# Side-chain changes in a minibinder for a DUF1990 domain-containing protein

The starting design was a 91-residue helical minibinder that sat against a DUF1990 domain-containing protein, covering a helical stretch and a neighbouring loop between strands. All structures and binding outcomes here came from a model's predictions, and nothing was measured at the bench.

Target sequence: MTDLTYPEVGATGGELPAGYHHVRTERVIGRGRERFEGCCDELLSGAVQRRAGADVSASDEPFRTGTEVRMRLRIGPLSFIAPCRVVWAERSADRCGFAYGTLPGHPERGEERFELRLDPSGDVVFRIVAFSASARWFTRLGGPLGRLVQARMTRRYLAAFD

Starting binder: SEEEEDREAVMRLAYQMYERYLRTGTEKAIEDFVGSLRAALAFSPYASEEDKAFVRRLLRKEELSEEDRERLVERFDRLAESDPIFAKFAQ

On binder helix 1, Glu2, Glu5 and Asp6 formed salt bridges with the target's Arg152/Arg156 pair, while Ala9, Val10, Leu13 and Met17 covered a hydrophobic patch made of target Pro144, Leu145 and Leu148. Helix 2 added Asp32 and Ala39 to that patch and laid Phe43 across the target loop region from Ile75 to Leu78. Farther along, Leu59 and Lys61 met target Leu141 and Arg140, respectively. Below, residues belong to the binder unless marked as the target's.

## The target loop and the interface edges

The first variant combined Glu2→Asp, Glu5→Asn, Phe43→Tyr and Leu59→Val. The glutamates had paired with target Arg156 and Arg152, Phe43 had covered the target loop, and Leu59 had touched target Leu141. The model judged it much less likely to bind than the start. No reliable pose emerged. Shortening one acid and neutralising another may have cost salt bridges, but no change was tested separately.

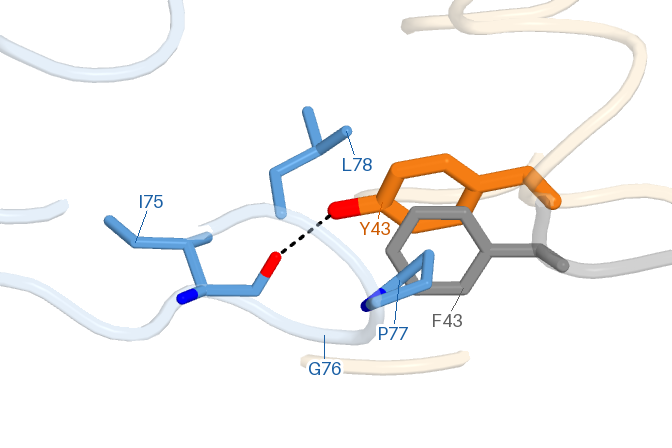
Phe43→Tyr beside target Ile75 to Leu78, with the old side chain in gray, the new one in orange and target residues in blue. Throughout, dashed lines are the polar contacts of just the one model drawn; the discussion ignores those that don't recur across predictions.

Next came Arg38→Val, Phe43→Ser and Glu62→Ala. Phe43 had lain across the loop, whereas Arg38 and Glu62 had only grazed target Leu141 and Arg140. Predicted binding again became far less likely, and the binder could not be placed with confidence. Losing the ring was a plausible cause, since serine offers little nonpolar surface.

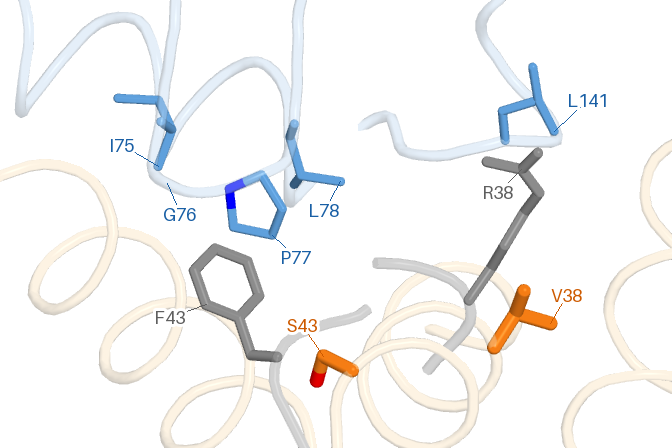
Phe43→Ser and Arg38→Val, overlaid on the earlier pose, with target Ile75 to Leu78 and Leu141.

Ala42→Tyr enlarged a residue that had lightly touched target Pro77 and Leu78. By the model, the chance of binding was about unchanged, so the start remained the current lead. Tyrosine merely brushed target Pro77, apparently adding little useful surface. Elsewhere, Asp6 gained packing against target Arg152, but the salt bridges from Glu5 to target Arg152 and from Asp6 to target Arg156 disappeared.

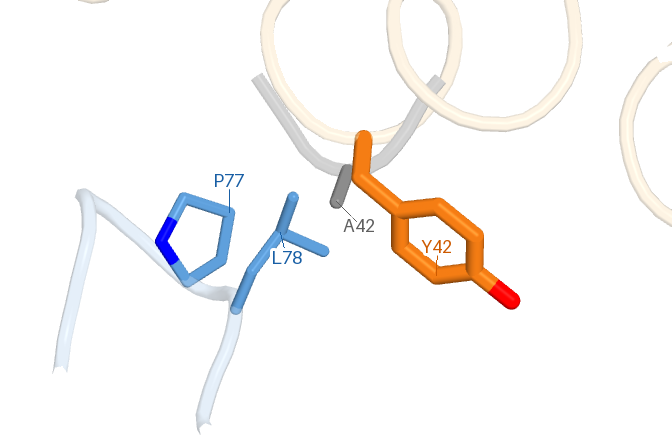
Ala42→Tyr with target Pro77 and Leu78.

Lys61→Tyr replaced a loop residue that had made a backbone hydrogen bond to target Arg140. This variant came out more likely to bind in the model and became the current lead. Tyr61 only skimmed that arginine, and Asp6 lost its contacts with target Ile75 and Arg156, so the contacts did not explain the gain.

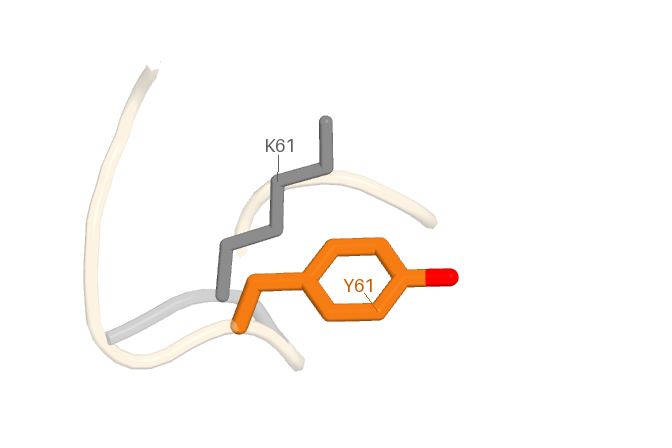
Lys61→Tyr, with the old binder overlaid on the new pose and no target residue near enough to draw.

## Helices 1 and 2 along the target's helical face

Glu5→Asp, Asp6→Glu and Ala9→Trp were tried together. Both acids had paired with target Arg152, and Ala9 had rested on target Leu148. The model rated binding much less likely than for the current lead and gave no dependable pose. Tryptophan may have been too bulky for the alanine's space, or the altered acid lengths may have misplaced their charges.

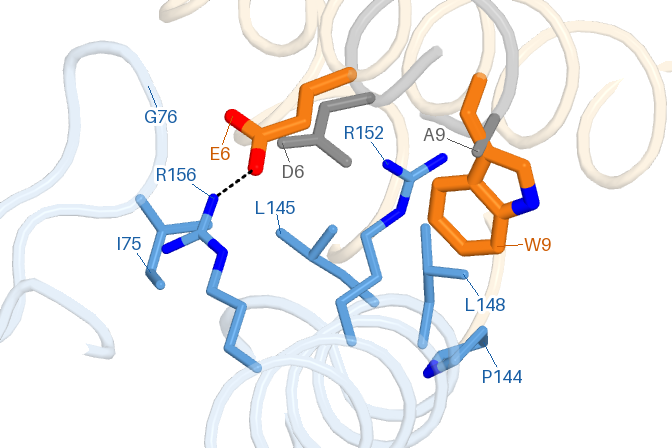
Asp6→Glu and Ala9→Trp, with target residues including Ile75, Leu148, Arg152 and Arg156.

Another variant carried Leu13→Lys, Phe43→Leu, Lys52→Arg and Leu59→Ala. Leu13 had contacted target Pro144 and Leu148, Phe43 the target loop, and Leu59 target Leu141, while Lys52 had no steady partner. The computed likelihood of binding fell sharply, leaving the pose uncertain. Lysine on a hydrophobic patch was one suspect, because burying an unpaired charge is costly.

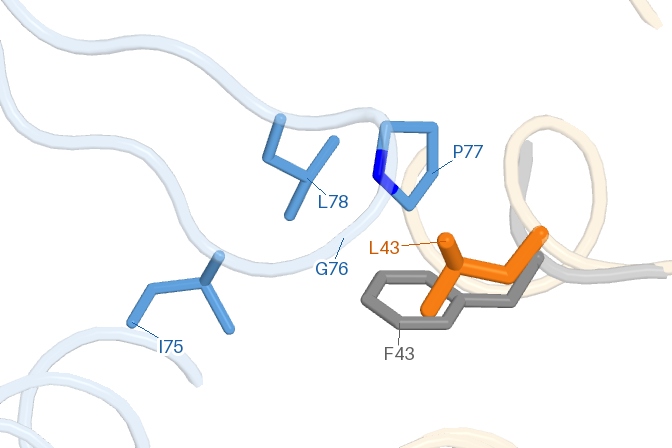
Phe43→Leu, overlaid on the earlier pose, with target Ile75 to Leu78.

The next set was Glu31→Trp, Phe43→Tyr, Tyr61→Lys and Arg75→Ile. Glu31 had lightly touched target Thr139 and Arg140, Tyr61 had skimmed the same arginine, and Phe43 had covered the loop. Binder Arg75 had no steady target contact. The model found this variant more likely to bind, and it became the current lead, with lysine restored at 61.

Trp31 lay against target Arg140, and Lys61 regained its backbone hydrogen bond there. Tyr43 hydrogen-bonded to the backbone of target Ile75 while resting on target Pro77 and Leu78. The binder's Ile75 found no steady partner. An indole ring suits arginine's flat, charged group, so Trp31 may have helped, although its contribution was not isolated.

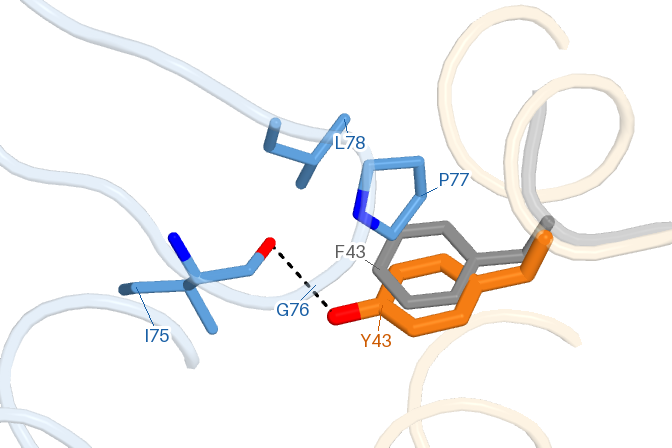
Phe43→Tyr with target Ile75, Gly76, Pro77 and Leu78.

Glu2→Tyr, Val10→Met and Leu13→Phe followed. Glu2 had bridged target Arg152 and Arg156, Val10 had grazed target Leu148, and Leu13 had spanned the hydrophobic patch. Binding was predicted to be far less likely. Tyr2 leaned on target Arg156 without the salt bridges, though Asp6 picked one up. Met10 reached target Leu148 and Phe13 still covered the patch, but Ala9 and Ala39 lost their hold on it. The larger side chains may have propped their small neighbours away.

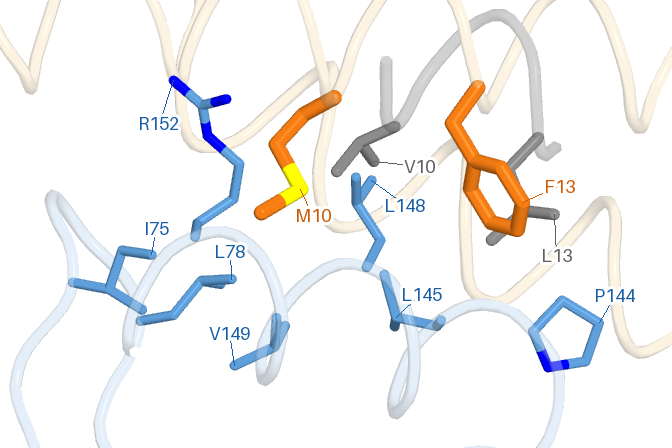
Leu13→Phe and Val10→Met, with target residues including Pro144, Leu145 and Leu148.

On helix 2, Gly35→Lys, Arg38→Met and Tyr43→Ser were combined. Gly35 had lightly met target Arg140 and Leu145, Arg38 had brushed target Leu78, and Tyr43 had held the loop. This variant was much less likely to bind, by the model. The binder adopted a different pose in which none of the new residues made steady contact, perhaps because the ring was gone or lysine did not fit the glycine's space.

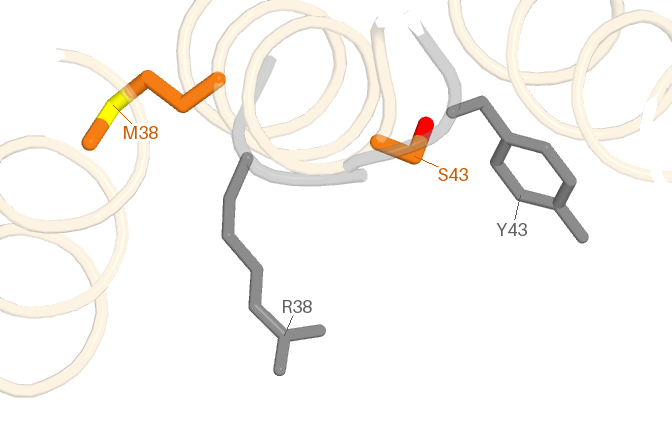
Tyr43→Ser and Arg38→Met, with the old binder overlaid on the new pose and no target residue near enough to draw.

Asp6→Trp, Val10→Met and Leu59→Lys altered a salt bridge to target Arg152, a light contact with target Leu148 and packing against target Arg140, respectively. The modelled chance of binding dropped steeply, and no trustworthy pose remained. Charge could have contributed, since an acid was removed beside one arginine and a positive group was added beside another.

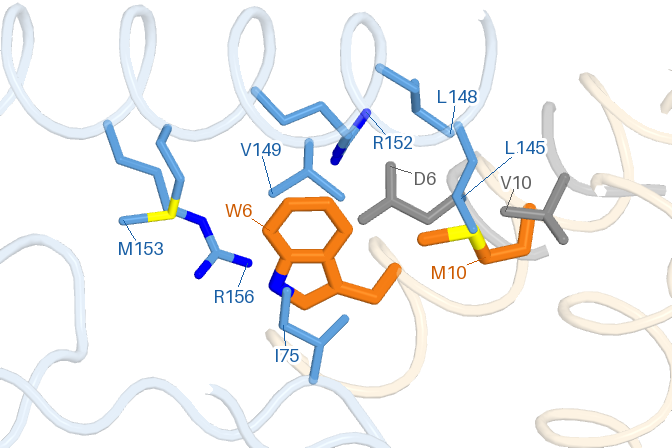
Asp6→Trp and Val10→Met, with target residues including Leu148, Arg152 and Arg156.

## The hydrophobic patch and its flanks

Leu13→Ala, Tyr43→Phe and Leu59→Ala came next. Leu13 had covered the patch, Tyr43 had hydrogen-bonded to the target loop, and Leu59 had leaned on target Arg140. The model considered binding much less likely and could not settle on a placement. Trimming the leucines may have removed too much nonpolar surface, particularly at the central position 13.

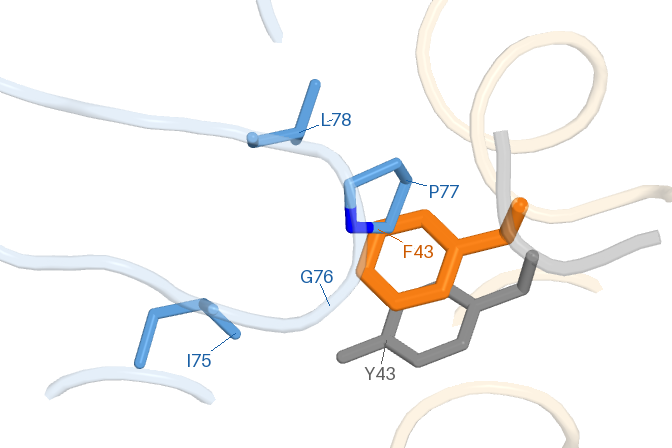
Tyr43→Phe with target Ile75 to Leu78.

A related variant combined Ala9→Glu, Leu13→Ala, Trp31→Tyr and Leu59→Ala. Ala9 and Leu13 had sat on the patch, and Trp31 and Leu59 against target Arg140. It too was far less likely to bind in the prediction. Glu9 still met target Leu148, but Ala13 retained only target Pro144, which Asp32 no longer packed against. Tyr31 shifted to target Trp137, and Ala59 just reached target Phe138 and Thr139. Thinner coverage of the target leucines, with a charge beside them, probably suited the patch poorly.

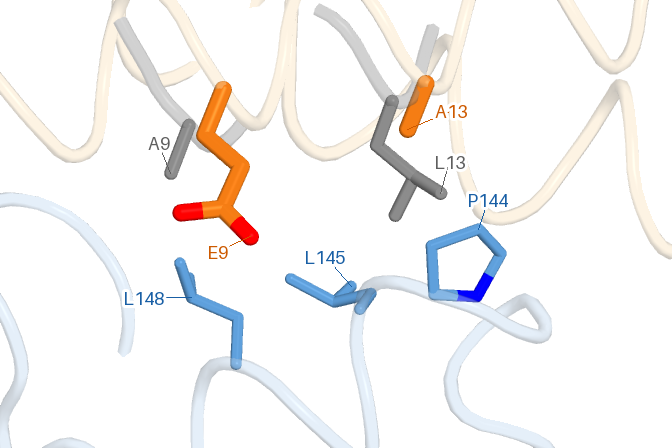
Leu13→Ala and Ala9→Glu with target Pro144, Leu145 and Leu148.

Trp31→Leu, Ala39→Met and Tyr43→Trp changed the residues lying on target Arg140, on target Leu78 and Leu145, and on the target loop, respectively. The model put the likelihood of binding well below that of the current lead. With no reliable pose to inspect, crowding at positions 39 and 43 was only a possible explanation.

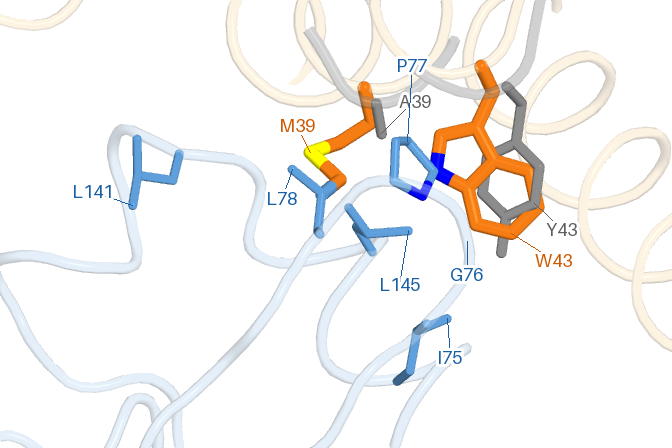
Tyr43→Trp and Ala39→Met with target Ile75 to Leu78, Leu141 and Leu145.

Glu2→Ile, Ala9→Ile and Ala39→Ile replaced an acid paired with target Arg152 and Arg156 and two alanines resting on target leucines. Binding became much less likely by the model, and the placement was unresolved. Isoleucine cannot form salt bridges, and its branched side chain may not have fitted where a methyl group had sufficed.

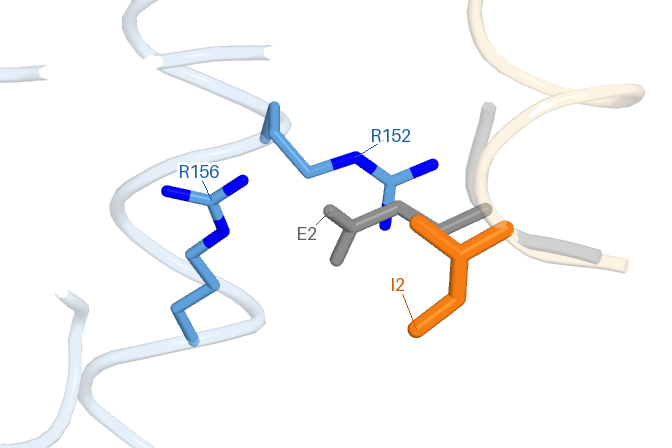
Glu2→Ile, overlaid on the earlier pose, with target Arg152 and Arg156.

## Around target Pro77 and Leu141

Ala42→Leu, Tyr43→Phe and Leu59→Ala were then combined. Ala42 had touched target Pro77, Tyr43 had bonded to the backbone of target Ile75, and Leu59 had rested on target Arg140. The model rated this variant more likely to bind, making it the current lead.

Leu42 stayed on target Pro77, Phe43 spread across target Ile75 to Leu78, and Ala59, Trp31 and Val34 gathered around target Leu141. Asp6 gained contact with target Ile75, while target Arg152 lost its packing with Glu2 and its salt bridge with Glu5. The same changes at 43 and 59 had fared badly alongside Leu13→Ala, which suggested that keeping Leu13, adding Leu42, or both made the difference.

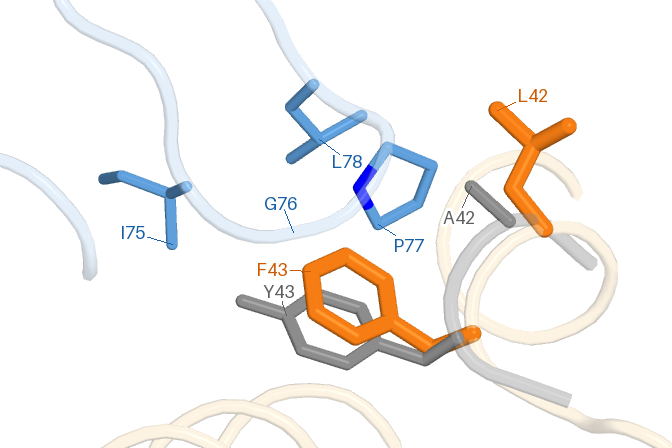
Tyr43→Phe and Ala42→Leu with target Ile75 to Leu78.

Arg38→Glu reversed the charge of a residue that had only grazed target Leu141. That alone made predicted binding far less likely. Glu38 had no steady partner, and Trp31 and Val34 came off target Leu141, although Glu2 and Glu5 recovered their contacts with target Arg152. The effect seemed indirect, perhaps reflecting a shift in how helix 2 sat.

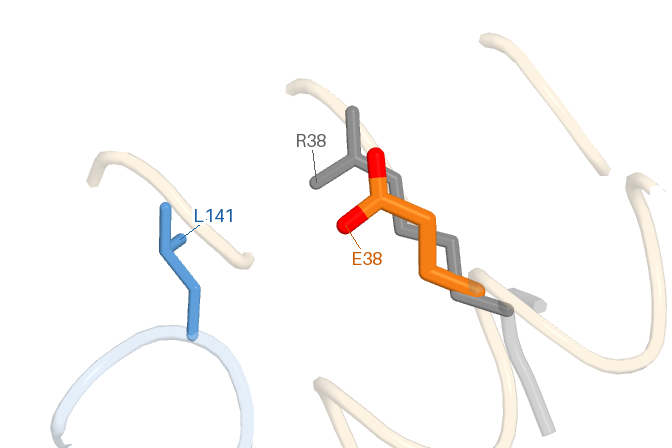
Arg38→Glu with target Leu141.

Phe43→Trp enlarged the ring that had covered target Ile75 to Leu78. By the model, this variant was much less likely to bind. Trp43 kept target Ile75, Gly76 and Pro77 but lost Leu78, suggesting that the larger ring matched the loop's shape poorly.

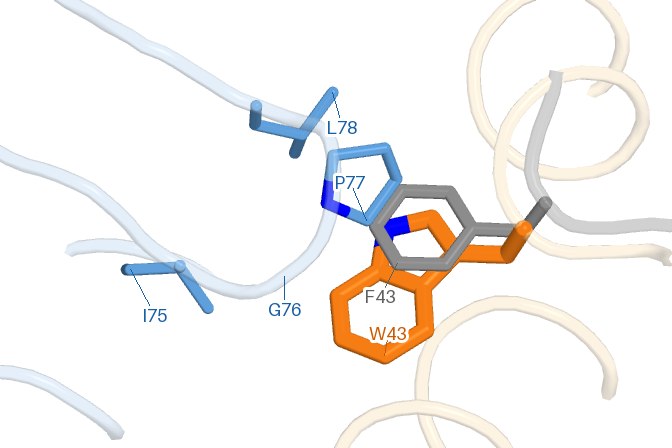
Phe43→Trp with target Ile75 to Leu78.

Leu42→Ile moved the branch point of a side chain resting on target Pro77. The model found binding less likely, so leucine stayed. Ile42 touched both target Pro77 and Leu78, so lost contact was not the explanation. Branching next to the backbone may have suited this helical position less well.

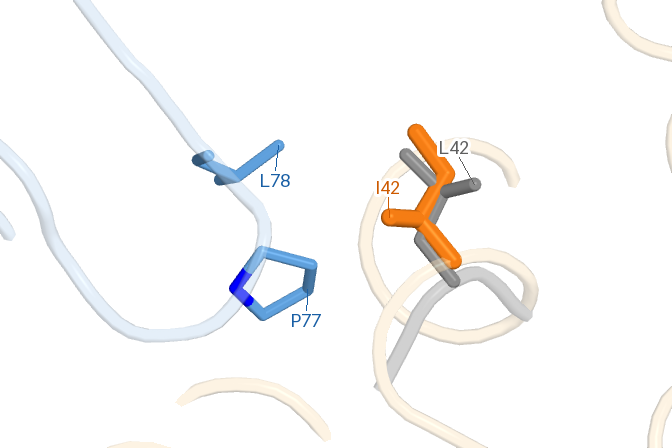
Leu42→Ile with target Pro77 and Leu78.

## The whole interface

The best design was the variant that introduced Leu42. It differed from the start by Glu31→Trp, Ala42→Leu, Leu59→Ala and Arg75→Ile, with Phe43 and Lys61 both restored. The model gave it a confident interface and judged it far more likely to bind than the start.

Final binder: SEEEEDREAVMRLAYQMYERYLRTGTEKAIWDFVGSLRAALLFSPYASEEDKAFVRRLARKEELSEEDRERLVEIFDRLAESDPIFAKFAQ

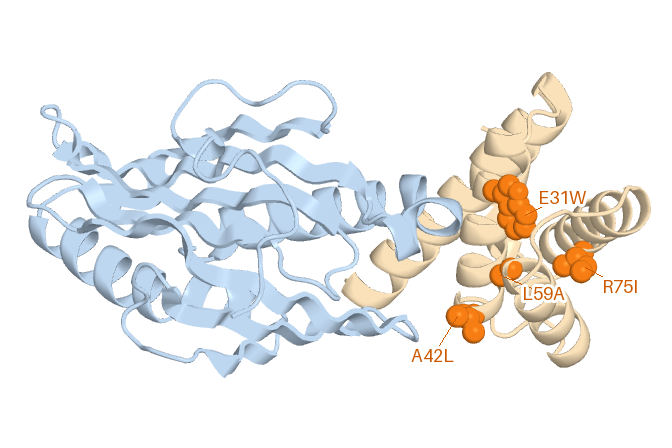
The final complex, with the target in pale blue, the binder in pale orange and side chains that differ from the start as orange spheres.

The predictions favored a hydrophobic centre, with Leu13 across target Pro144, Leu145 and Leu148 and small alanines at 9 and 39. At one edge, they favored acids at 2 and 6 facing target Arg152 and Arg156. At the other, Trp31, Val34 and Ala59 surrounded target Leu141, while Trp31 and a backbone hydrogen bond from Lys61 engaged target Arg140. The target loop was best served by phenylalanine or tyrosine at 43, with leucine at 42 in the best design.

The clearest things to avoid, each tested alone, were glutamate at 38, tryptophan at 43 and, less severely, isoleucine at 42. On the weaker evidence of combined changes, the predictions also disfavored replacing Leu13, enlarging Ala9 or Ala39, removing the ring at 43, and giving up the acids on helix 1.